The target is a nitroreductase family deazaflavin-dependent oxidoreductase from Actinomycetota, or possibly one domain of it.

Target sequence: MVEQPDVTRWLSRARKRVRLPQGNAVVLAVLRSRAHRLLSGSAIELRYTGRRSGRQYVLPVQYADAGDSLVVRPQHWQYATWWRNFRTPQPVTVRLAGQLREGTARVVKPDDPQWGPARQGYVRRWPRSARSGPGPLVVISLRS

The starting design is a helical minibinder of 79 residues: MTKEQEEEVAILIAIALYLVEGMVKNGGSRDYYDAAKLIYNIARNRVDKNPPEDPELGEIFERQLEYLREKFKEFEESQ

Computed backbone of the complex, before any changes:
């Protein structure tokens, strides 16, 4: 049995009344709600169509605002497959600050000239990410 | 850190703790791990940039964030 801090004991009891079957659903629920300000400067809802399956996928991702684009660094990129969908530029919908926006997502790998600047923008927003080794980034260009 | 900002960090930590419990309960589900880590990163970043002025509250936040980090480490090693 894992001992929890006192504040979480209250929330554990509240959790029994609200059943959330998967973790991403919790984050998405907050992003879609009136409480989205809690997360919206730090995370977005990303919606895309699978290149091979044609299925719609939705996940929350941490992001950095790079002015004319958004930068996402896939966690555990060696295991996660979602970012591979964007090895060729693909349309996406994002929920940014509560509003749905259309855009195009593409992978930027470490050998791409744009990788350095994109990583720099991400590290500026998320300084602890400087400790990570090189890996792919997903850059999202939003339509005007 | 304003009182509103302190409350928001506390809520983020609570959400991350809830998700970590789901991670443990569902056999180390990667879905729960990913969600918890995302929320943890947000809370960690906020405290890094603007720690609470009250040292007692700062210590509470740091202990909670360290507990979360240890749970992520345990999950990552258990793989």
């Amino acid at each position: 049995m894992v001992e929890q801090p006192d504040v979480t004991r209250w929330l554990s009891r509240a959790r029994k009344r609200v059943r959330l079957p998967q973790g991403n659903a919790v984050v998405l629920a907050v992003l879609r709600s009136r409480a989205h300000r809690l997360l919206s400067g730090s995370a977005i809802e990303l919606r895309y169509t699978g290149r091979r399956s044609g299925r719609q996928y939705v996940l929350p991702v941490q992001y950095a605002d790079a002015g004319d684009s958004l930068v996402v660094r896939p966690q555990h990129w060696q295991y996660a497959t979602w970012w591979r969908n964007f090895r060729t530029p693909q349309p996406v919908t994002v929920r940014l600050a509560g509003q749905l926006r259309e855009g195009t997502a593409r992978v930027v790998k470490p050998d791409d000239p744009q990788w350095g600047p994109a990583r720099q923008g991400y590290v500026r927003r998320w300084p602890r990410s400087a400790r990570s080794g090189p890996g792919p980034l997903v850059v999202i260009s939003l339509r005007s | 850190m304003t009182k509103e900002q302190e409350e928001e960090v506390a809520i983020l930590i609570a959400i991350a703790l809830y998700l970590v419990e789901g991670m443990v309960k569902n056999g180390g589900s990667r879905d729960y791990y990913d969600a918890a880590k995302l929320i943890y990163n947000i809370a960690r970043n906020r405290v890094d940039k603007n720690p609470p002025e009250d040292p007692e509250l700062g210590e509470i936040f740091e202990r909670q964030l360290e507990y979360l980090r240890e749970k992520f480490k345990e999950f990552e090693e258990s793989q």

The site on the target includes a stretch from Pro21 to Val27, a hydrophobic patch at Leu38 and Leu39, and a strand carrying Pro60, Val61 and Gln62. It also takes in a loop with Gln75, His76 and Tyr79, and a basic segment from Arg125 to Arg128.

All structures and effects here are computed, and none has been confirmed by experiment. Each mutant is made from and compared with the parent, meaning the best design so far.

## Mutant 1

Problem: What does A35L, in the binder's second helix, do to predicted binding?

Solution: It is expected to hurt. The binder's Ala35 lies against target Gly23, whereas leucine reaches target Pro60 and the pose shifts. Some new contacts form, but binder Leu19 leaves target Val26 and binder Ile39 leaves target Leu39. A small side chain probably lets the helix sit close to the glycine. The parent keeps alanine.

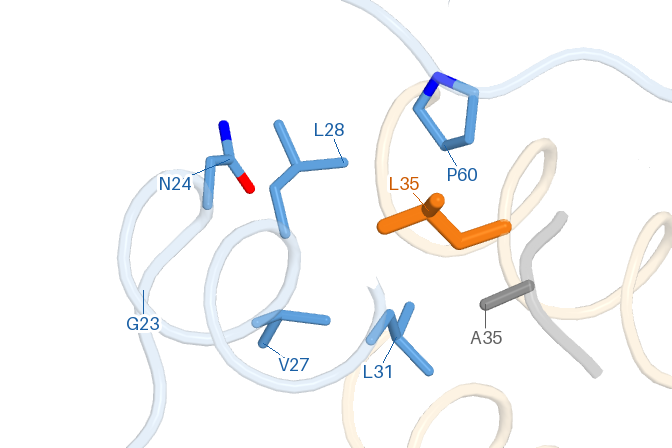
A35L near target Gly23, Val27 and Pro60, with the old side chain in gray, the new one in orange and target residues in blue. In every panel, a dashed line is a polar contact in that particular model; the discussion ignores those that don't recur across predictions.

## Mutant 2

Problem: How does E21A, in the first helix, compare with the parent?

Solution: No real change is expected. The binder's Glu21 rests against target Arg15 and forms a salt bridge with it, while alanine makes no lasting contact. That charge pair seems to contribute little, perhaps because water competes for it. The edit is not kept.

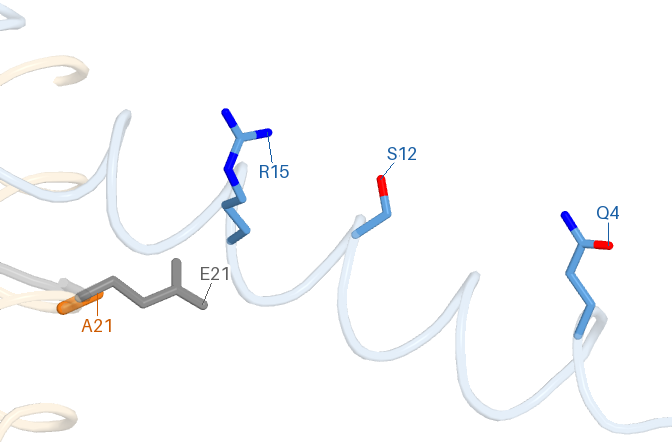
E21A with target Gln4, Ser12 and Arg15.

## Mutant 3

Problem: What follows from Y32I/A35K, both in the second helix?

Solution: The pair is expected to hurt badly. In the parent, Tyr32 hydrogen-bonds to the backbone of target Pro21 and lies over target Gln22 and Gly23, and binder Ala35 also meets that glycine. The mutant cannot be placed reliably on the target. A long, charged lysine may crowd the spot as leucine seems to, though the two edits cannot be separated. Both are dropped.

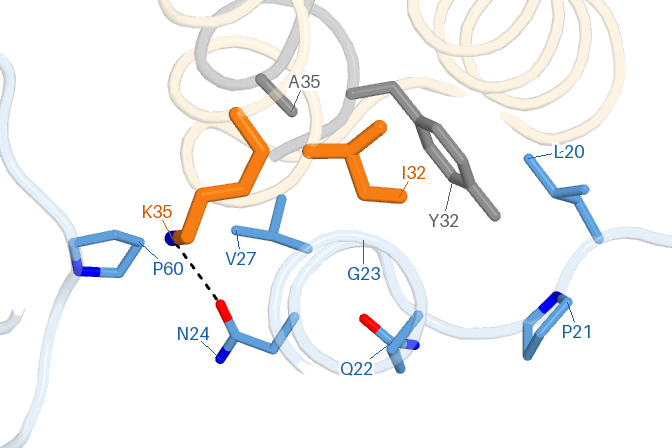
Y32I/A35K beside target Pro21, Gln22, Gly23 and Pro60.

## Mutant 4

Problem: What is the effect of N45D, further along the second helix?

Solution: This edit is expected to help. The binder's Asn45 hydrogen-bonds to target Arg125 and leans on target Trp126. Aspartate keeps the tryptophan contact and forms a salt bridge with the arginine, while binder Lys49 gains a hydrogen bond to that arginine's backbone. Adding negative charge without changing size plausibly suits this basic segment. The mutant becomes the parent.

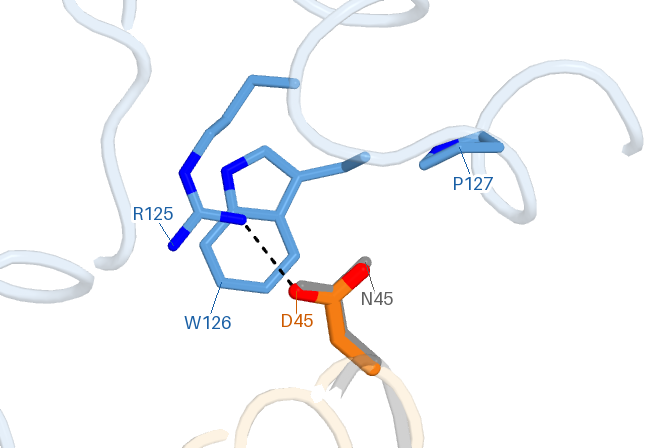
N45D with target Arg125, Trp126 and Pro127.

## Mutant 5

Problem: How does D48F/E76L, in the second and third helices, fare?

Solution: Together these edits are expected to hurt. The binder's Asp48 forms a salt bridge with target Arg128, and phenylalanine gives this up to rest on target Pro127. Binder position 76 touches target His76 as either glutamate or leucine, and binder Asp31 picks up target Pro21. The lost charge pair is the likelier cause, but this mutant does not isolate it. The parent stays.

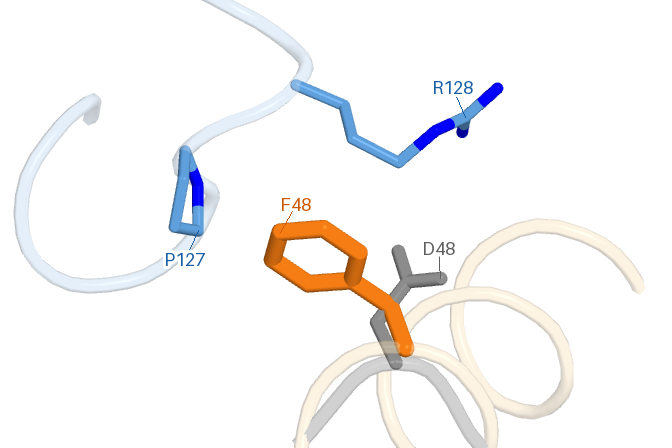
D48F with target Pro127 and Arg128.

## Mutant 6

Problem: What comes of reversing a charge in the second helix with R44E?

Solution: The expected effect is negligible. The binder's Arg44 lies against target Arg128, putting two positive charges close together. Glutamate keeps the contact and makes a salt bridge. The contacts do not explain why this brings no gain, and the parent retains arginine.

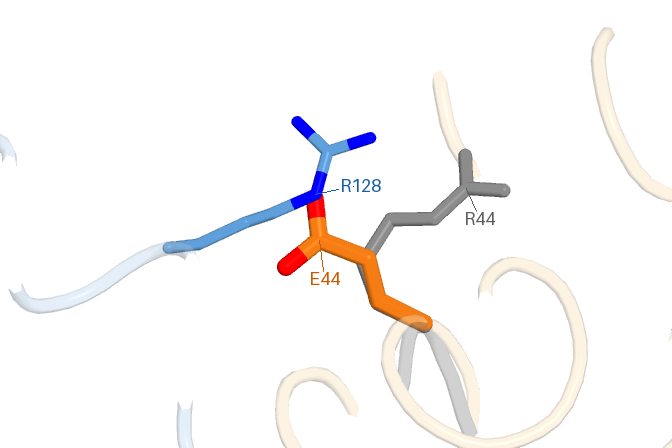
R44E with target Arg128.

## Mutant 7

Problem: Does Y32F/R69E, in the second and third helices, change the prediction?

Solution: It is expected neither to help nor to hurt. Binder Phe32 covers target Gln22 and Gly23 just as tyrosine does, and binder position 69 has no stable contact before or after. Nearby, binder Asp31 gains a contact with target Pro21 and a hydrogen bond to the backbone of target Gln22. The tyrosine hydroxyl appears dispensable. Neither edit is carried forward.

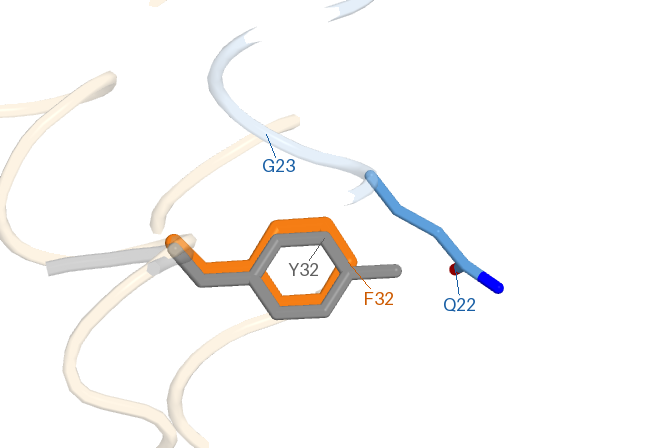
Y32F with target Gln22 and Gly23.

## Mutant 8

Problem: What happens with D48W, in the second helix?

Solution: Tryptophan here is expected to hurt. Like phenylalanine, it trades the salt bridge with target Arg128 for contact with target Pro127. Binder Asn41 also stops packing against target Gln62. This time the edit is alone, which strengthens the inference that an aromatic ring on the proline cannot replace the aspartate's charge pair. The binder keeps Asp48.

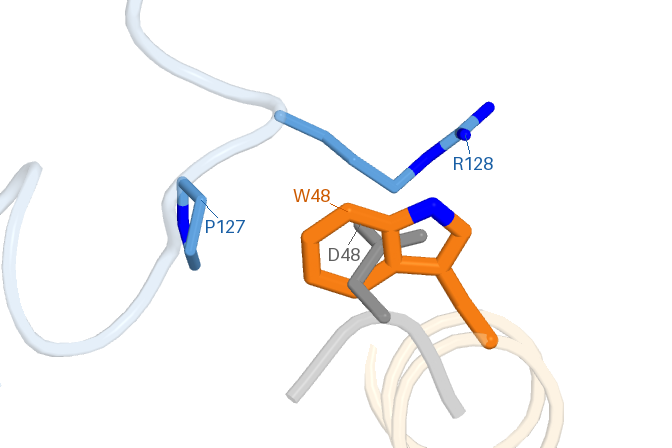
D48W with target Pro127 and Arg128.

## Mutant 9

Problem: How does the design respond to D31Y/N41Q, both in the second helix?

Solution: These edits are expected to hurt severely. The binder's Asp31 hydrogen-bonds to the backbone of target Gly23 and Asn24, which tyrosine only grazes. Binder Asn41 rests on and hydrogen-bonds to target Gln62, whereas the longer glutamine bonds to target Gln75 instead. Short polar side chains probably fit these spots better, although either edit could account for the loss. Both are discarded.

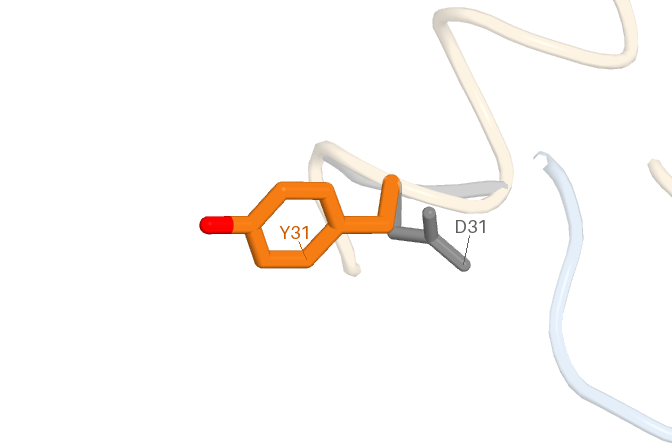
D31Y, with the parent laid onto the mutant's pose and no target residue near enough to be drawn.

## Mutant 10

Problem: What does L12I/K37E, in the first and second helices, do?

Solution: The combination is expected to help. The binder's Leu12 only brushes target Leu38 and Leu39, while isoleucine settles against that Leu38. Binder Lys37 hardly reaches target Gln75 and His76, while glutamate lies against the histidine and hydrogen-bonds to it. The branched side chain may fit the hydrophobic patch better, and a carboxylate is a natural partner for histidine, but neither edit can be credited alone. Both enter the new parent.

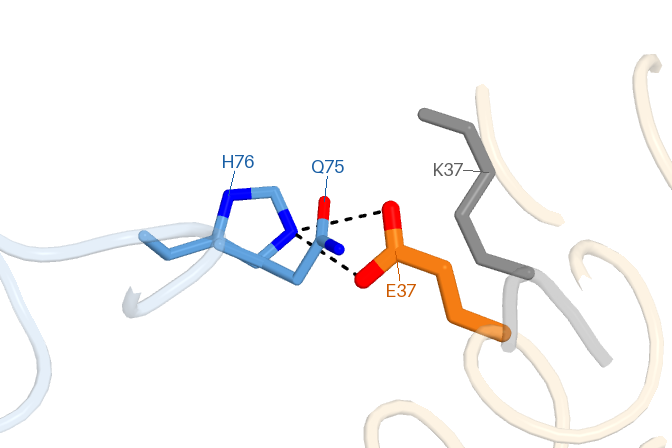
K37E with target Gln75 and His76.

## Mutant 11

Problem: Where does R30Y/I60L, in the second and third helices, leave the design?

Solution: Predicted binding stays about level. The binder's Arg30 rests on target Tyr79, and tyrosine in its place holds no steady contact. Binder position 60 has no lasting contact as either residue. The touch on Tyr79 therefore seems minor, and the parent is unchanged.

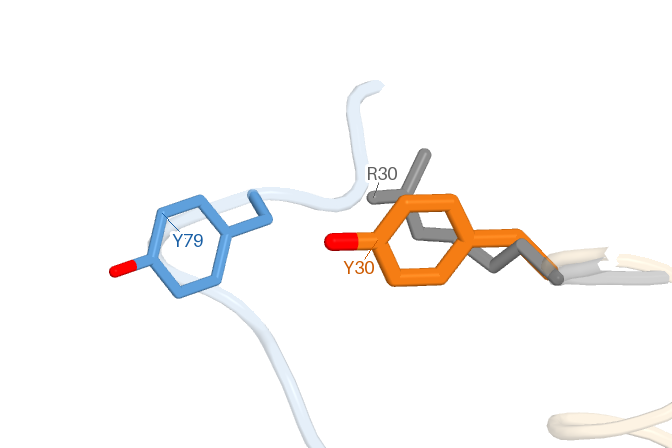
R30Y with target Tyr79.

## Mutant 12

Problem: What is the result of Y32E, in the second helix?

Solution: Little difference is expected. Glutamate scarcely meets target Gln22 and Gly23, which the tyrosine covers, and binder Tyr33 loses its hydrogen bond to target His76. However, binder Tyr18 gains hydrogen bonds to target Gln22 and the backbone of target Pro21, and binder Ala35 reaches target Asn24. These gains may offset the losses, so a ring at position 32 does not look essential. The edit is set aside.

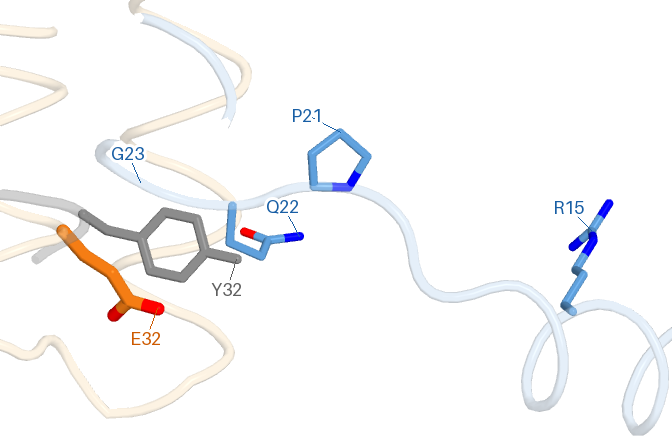
Y32E with target Arg15, Pro21, Gln22 and Gly23.

## Mutant 13

Problem: Does shortening a first-helix side chain with E8D matter?

Solution: The edit is expected to be neutral. Glutamate and aspartate at binder position 8 both touch target Leu38, so the contact apparently tolerates the loss of a methylene group. The parent keeps Glu8.

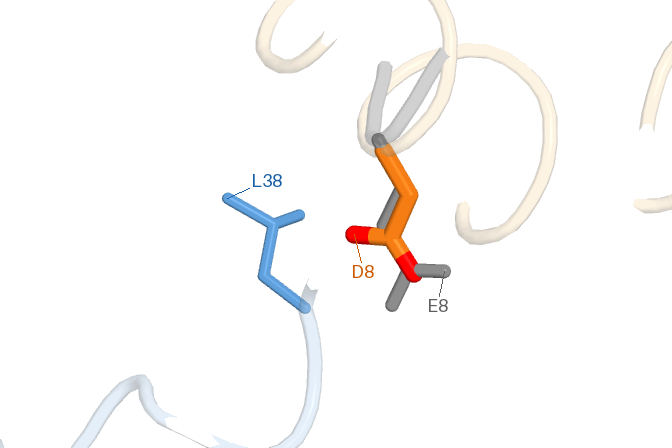
E8D with target Leu38.

## Mutant 14

Problem: How does N26V, in the first helix, perform?

Solution: It is expected to match the parent. Neither the binder's Asn26 nor the valine makes lasting contact with the target, so the added hydrophobicity presumably has nothing to act on. Asparagine stays.

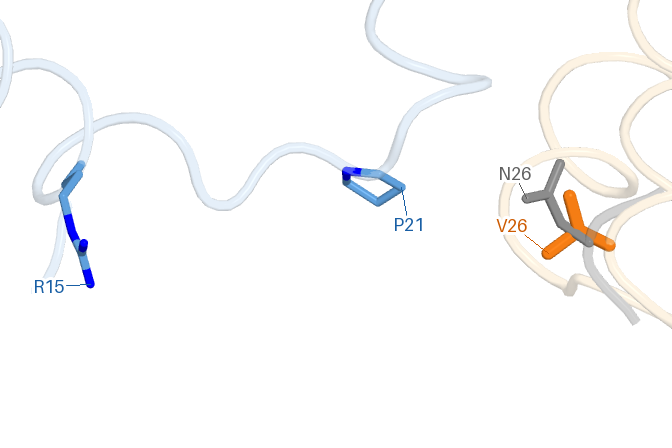
N26V with target Arg15 and Pro21.

## Mutant 15

Problem: What about N26Y, at the same position?

Solution: No appreciable effect is expected here either. Tyrosine is much larger than asparagine, yet it also finds no steady partner on the target. Binder position 26 seems to lie outside the working interface, and the edit is not adopted.

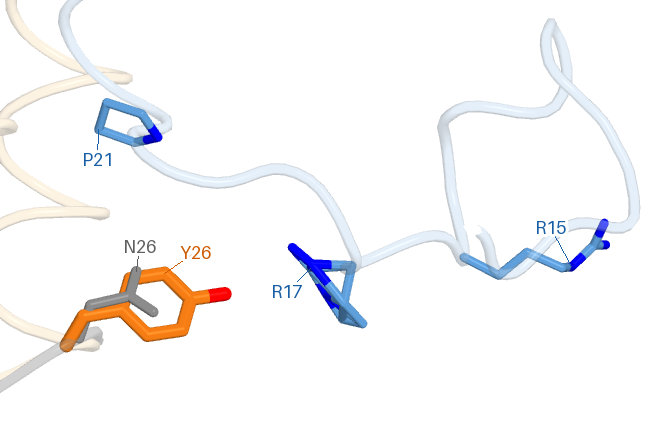
N26Y with target Arg15, Arg17 and Pro21.

## Mutant 16

Problem: What does L38P, midway along the second helix, do?

Solution: It is expected to hurt greatly. The binder's Leu38 sits on target Pro60 and Val61, while proline touches target Gln62 instead. Proline also lacks the backbone NH that a helix uses for hydrogen bonding. The damage could thus come from lost hydrophobic packing, distortion of the main binding helix, or both. Leucine is retained.

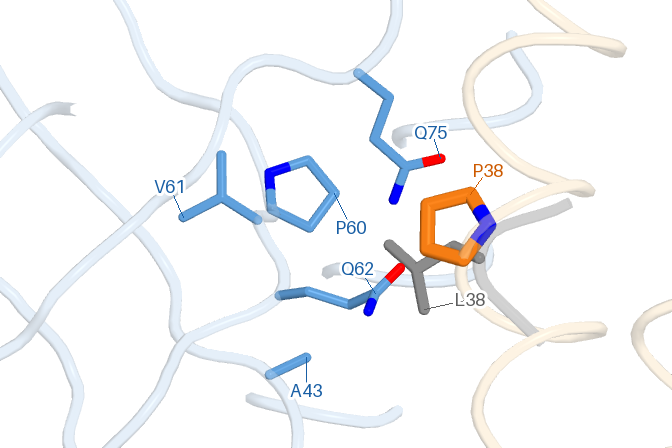
L38P with target Pro60, Val61 and Gln62.

## Mutant 17

Problem: How does D45I/K49E, toward the end of the second helix, compare?

Solution: On balance, it is expected to make no difference. Binder Ile45 gives up the salt bridge with target Arg125 but packs against both it and target Trp126. Binder Glu49 barely reaches that arginine, losing the lysine's backbone hydrogen bond along with its like-charge repulsion. Binder Ile42 also gains contact with target Leu39. Added packing and relieved repulsion may compensate for the lost bonds, so aspartate is not the only workable residue at 45. The parent stands.

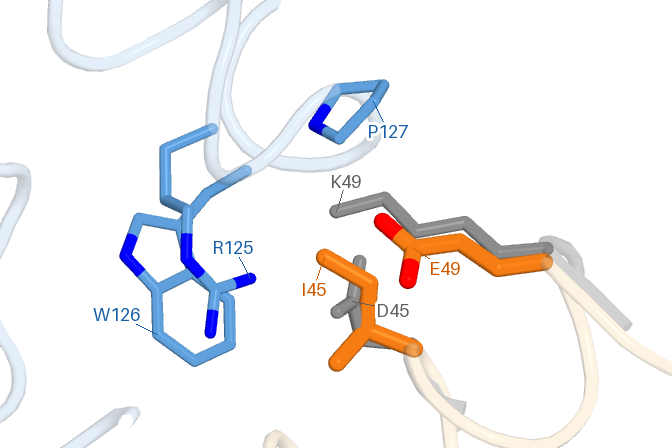
D45I/K49E with target Arg125, Trp126 and Pro127.

## The final design

The best design is mutant 10, which carries L12I/K37E/N45D. Its modelled interface is confident, and it is predicted to bind far better than the starting design.

Final sequence: MTKEQEEEVAIIIAIALYLVEGMVKNGGSRDYYDAAELIYNIARDRVDKNPPEDPELGEIFERQLEYLREKFKEFEESQ

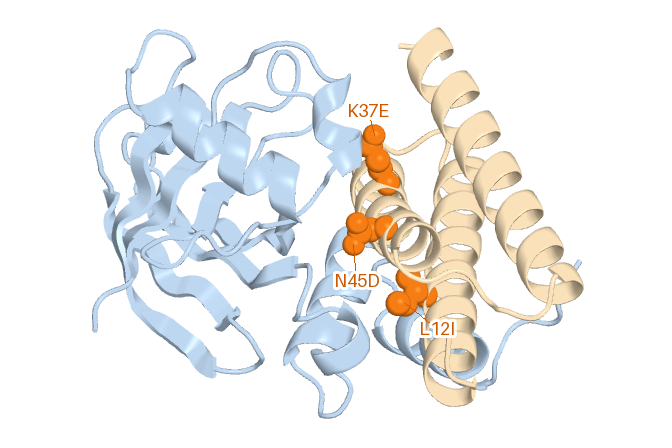
The final complex, with the target in pale blue, the binder in pale orange and the side chains that differ from the start as orange spheres.

## What the target wants

The predictions favor an intact second helix as the main binding surface. It needs a small residue such as Ala35 against target Gly23, and a helix-compatible hydrophobic one such as Leu38 on target Pro60 and Val61. Binder Ile39 and Leu19 add packing on target Val27 and Val26, respectively, though neither is edited here.

Short polar side chains appear to suit binder positions 31 and 41, with Asp31 bonding to the backbone of target Gly23 and Asn24, and Asn41 to target Gln62. That evidence comes from a joint change, as does the preference for binder Ile12 on target Leu38 and binder Glu37 on target His76.

At the target's basic segment, the predictions favor binder Asp48 facing Arg128, and aspartate over asparagine at binder position 45 facing Arg125. Isoleucine does about as well at 45 when accompanied by Glu49. Not every salt bridge pays, since removing one at binder position 21 or adding one at 44 changes little. Binder positions 8, 26 and 30 also tolerate the residues tried, and 32 accepts phenylalanine or glutamate.

The changes to avoid are bulk at binder position 35, aromatic rings at 48, proline at 38, and larger side chains at 31 and 41 together.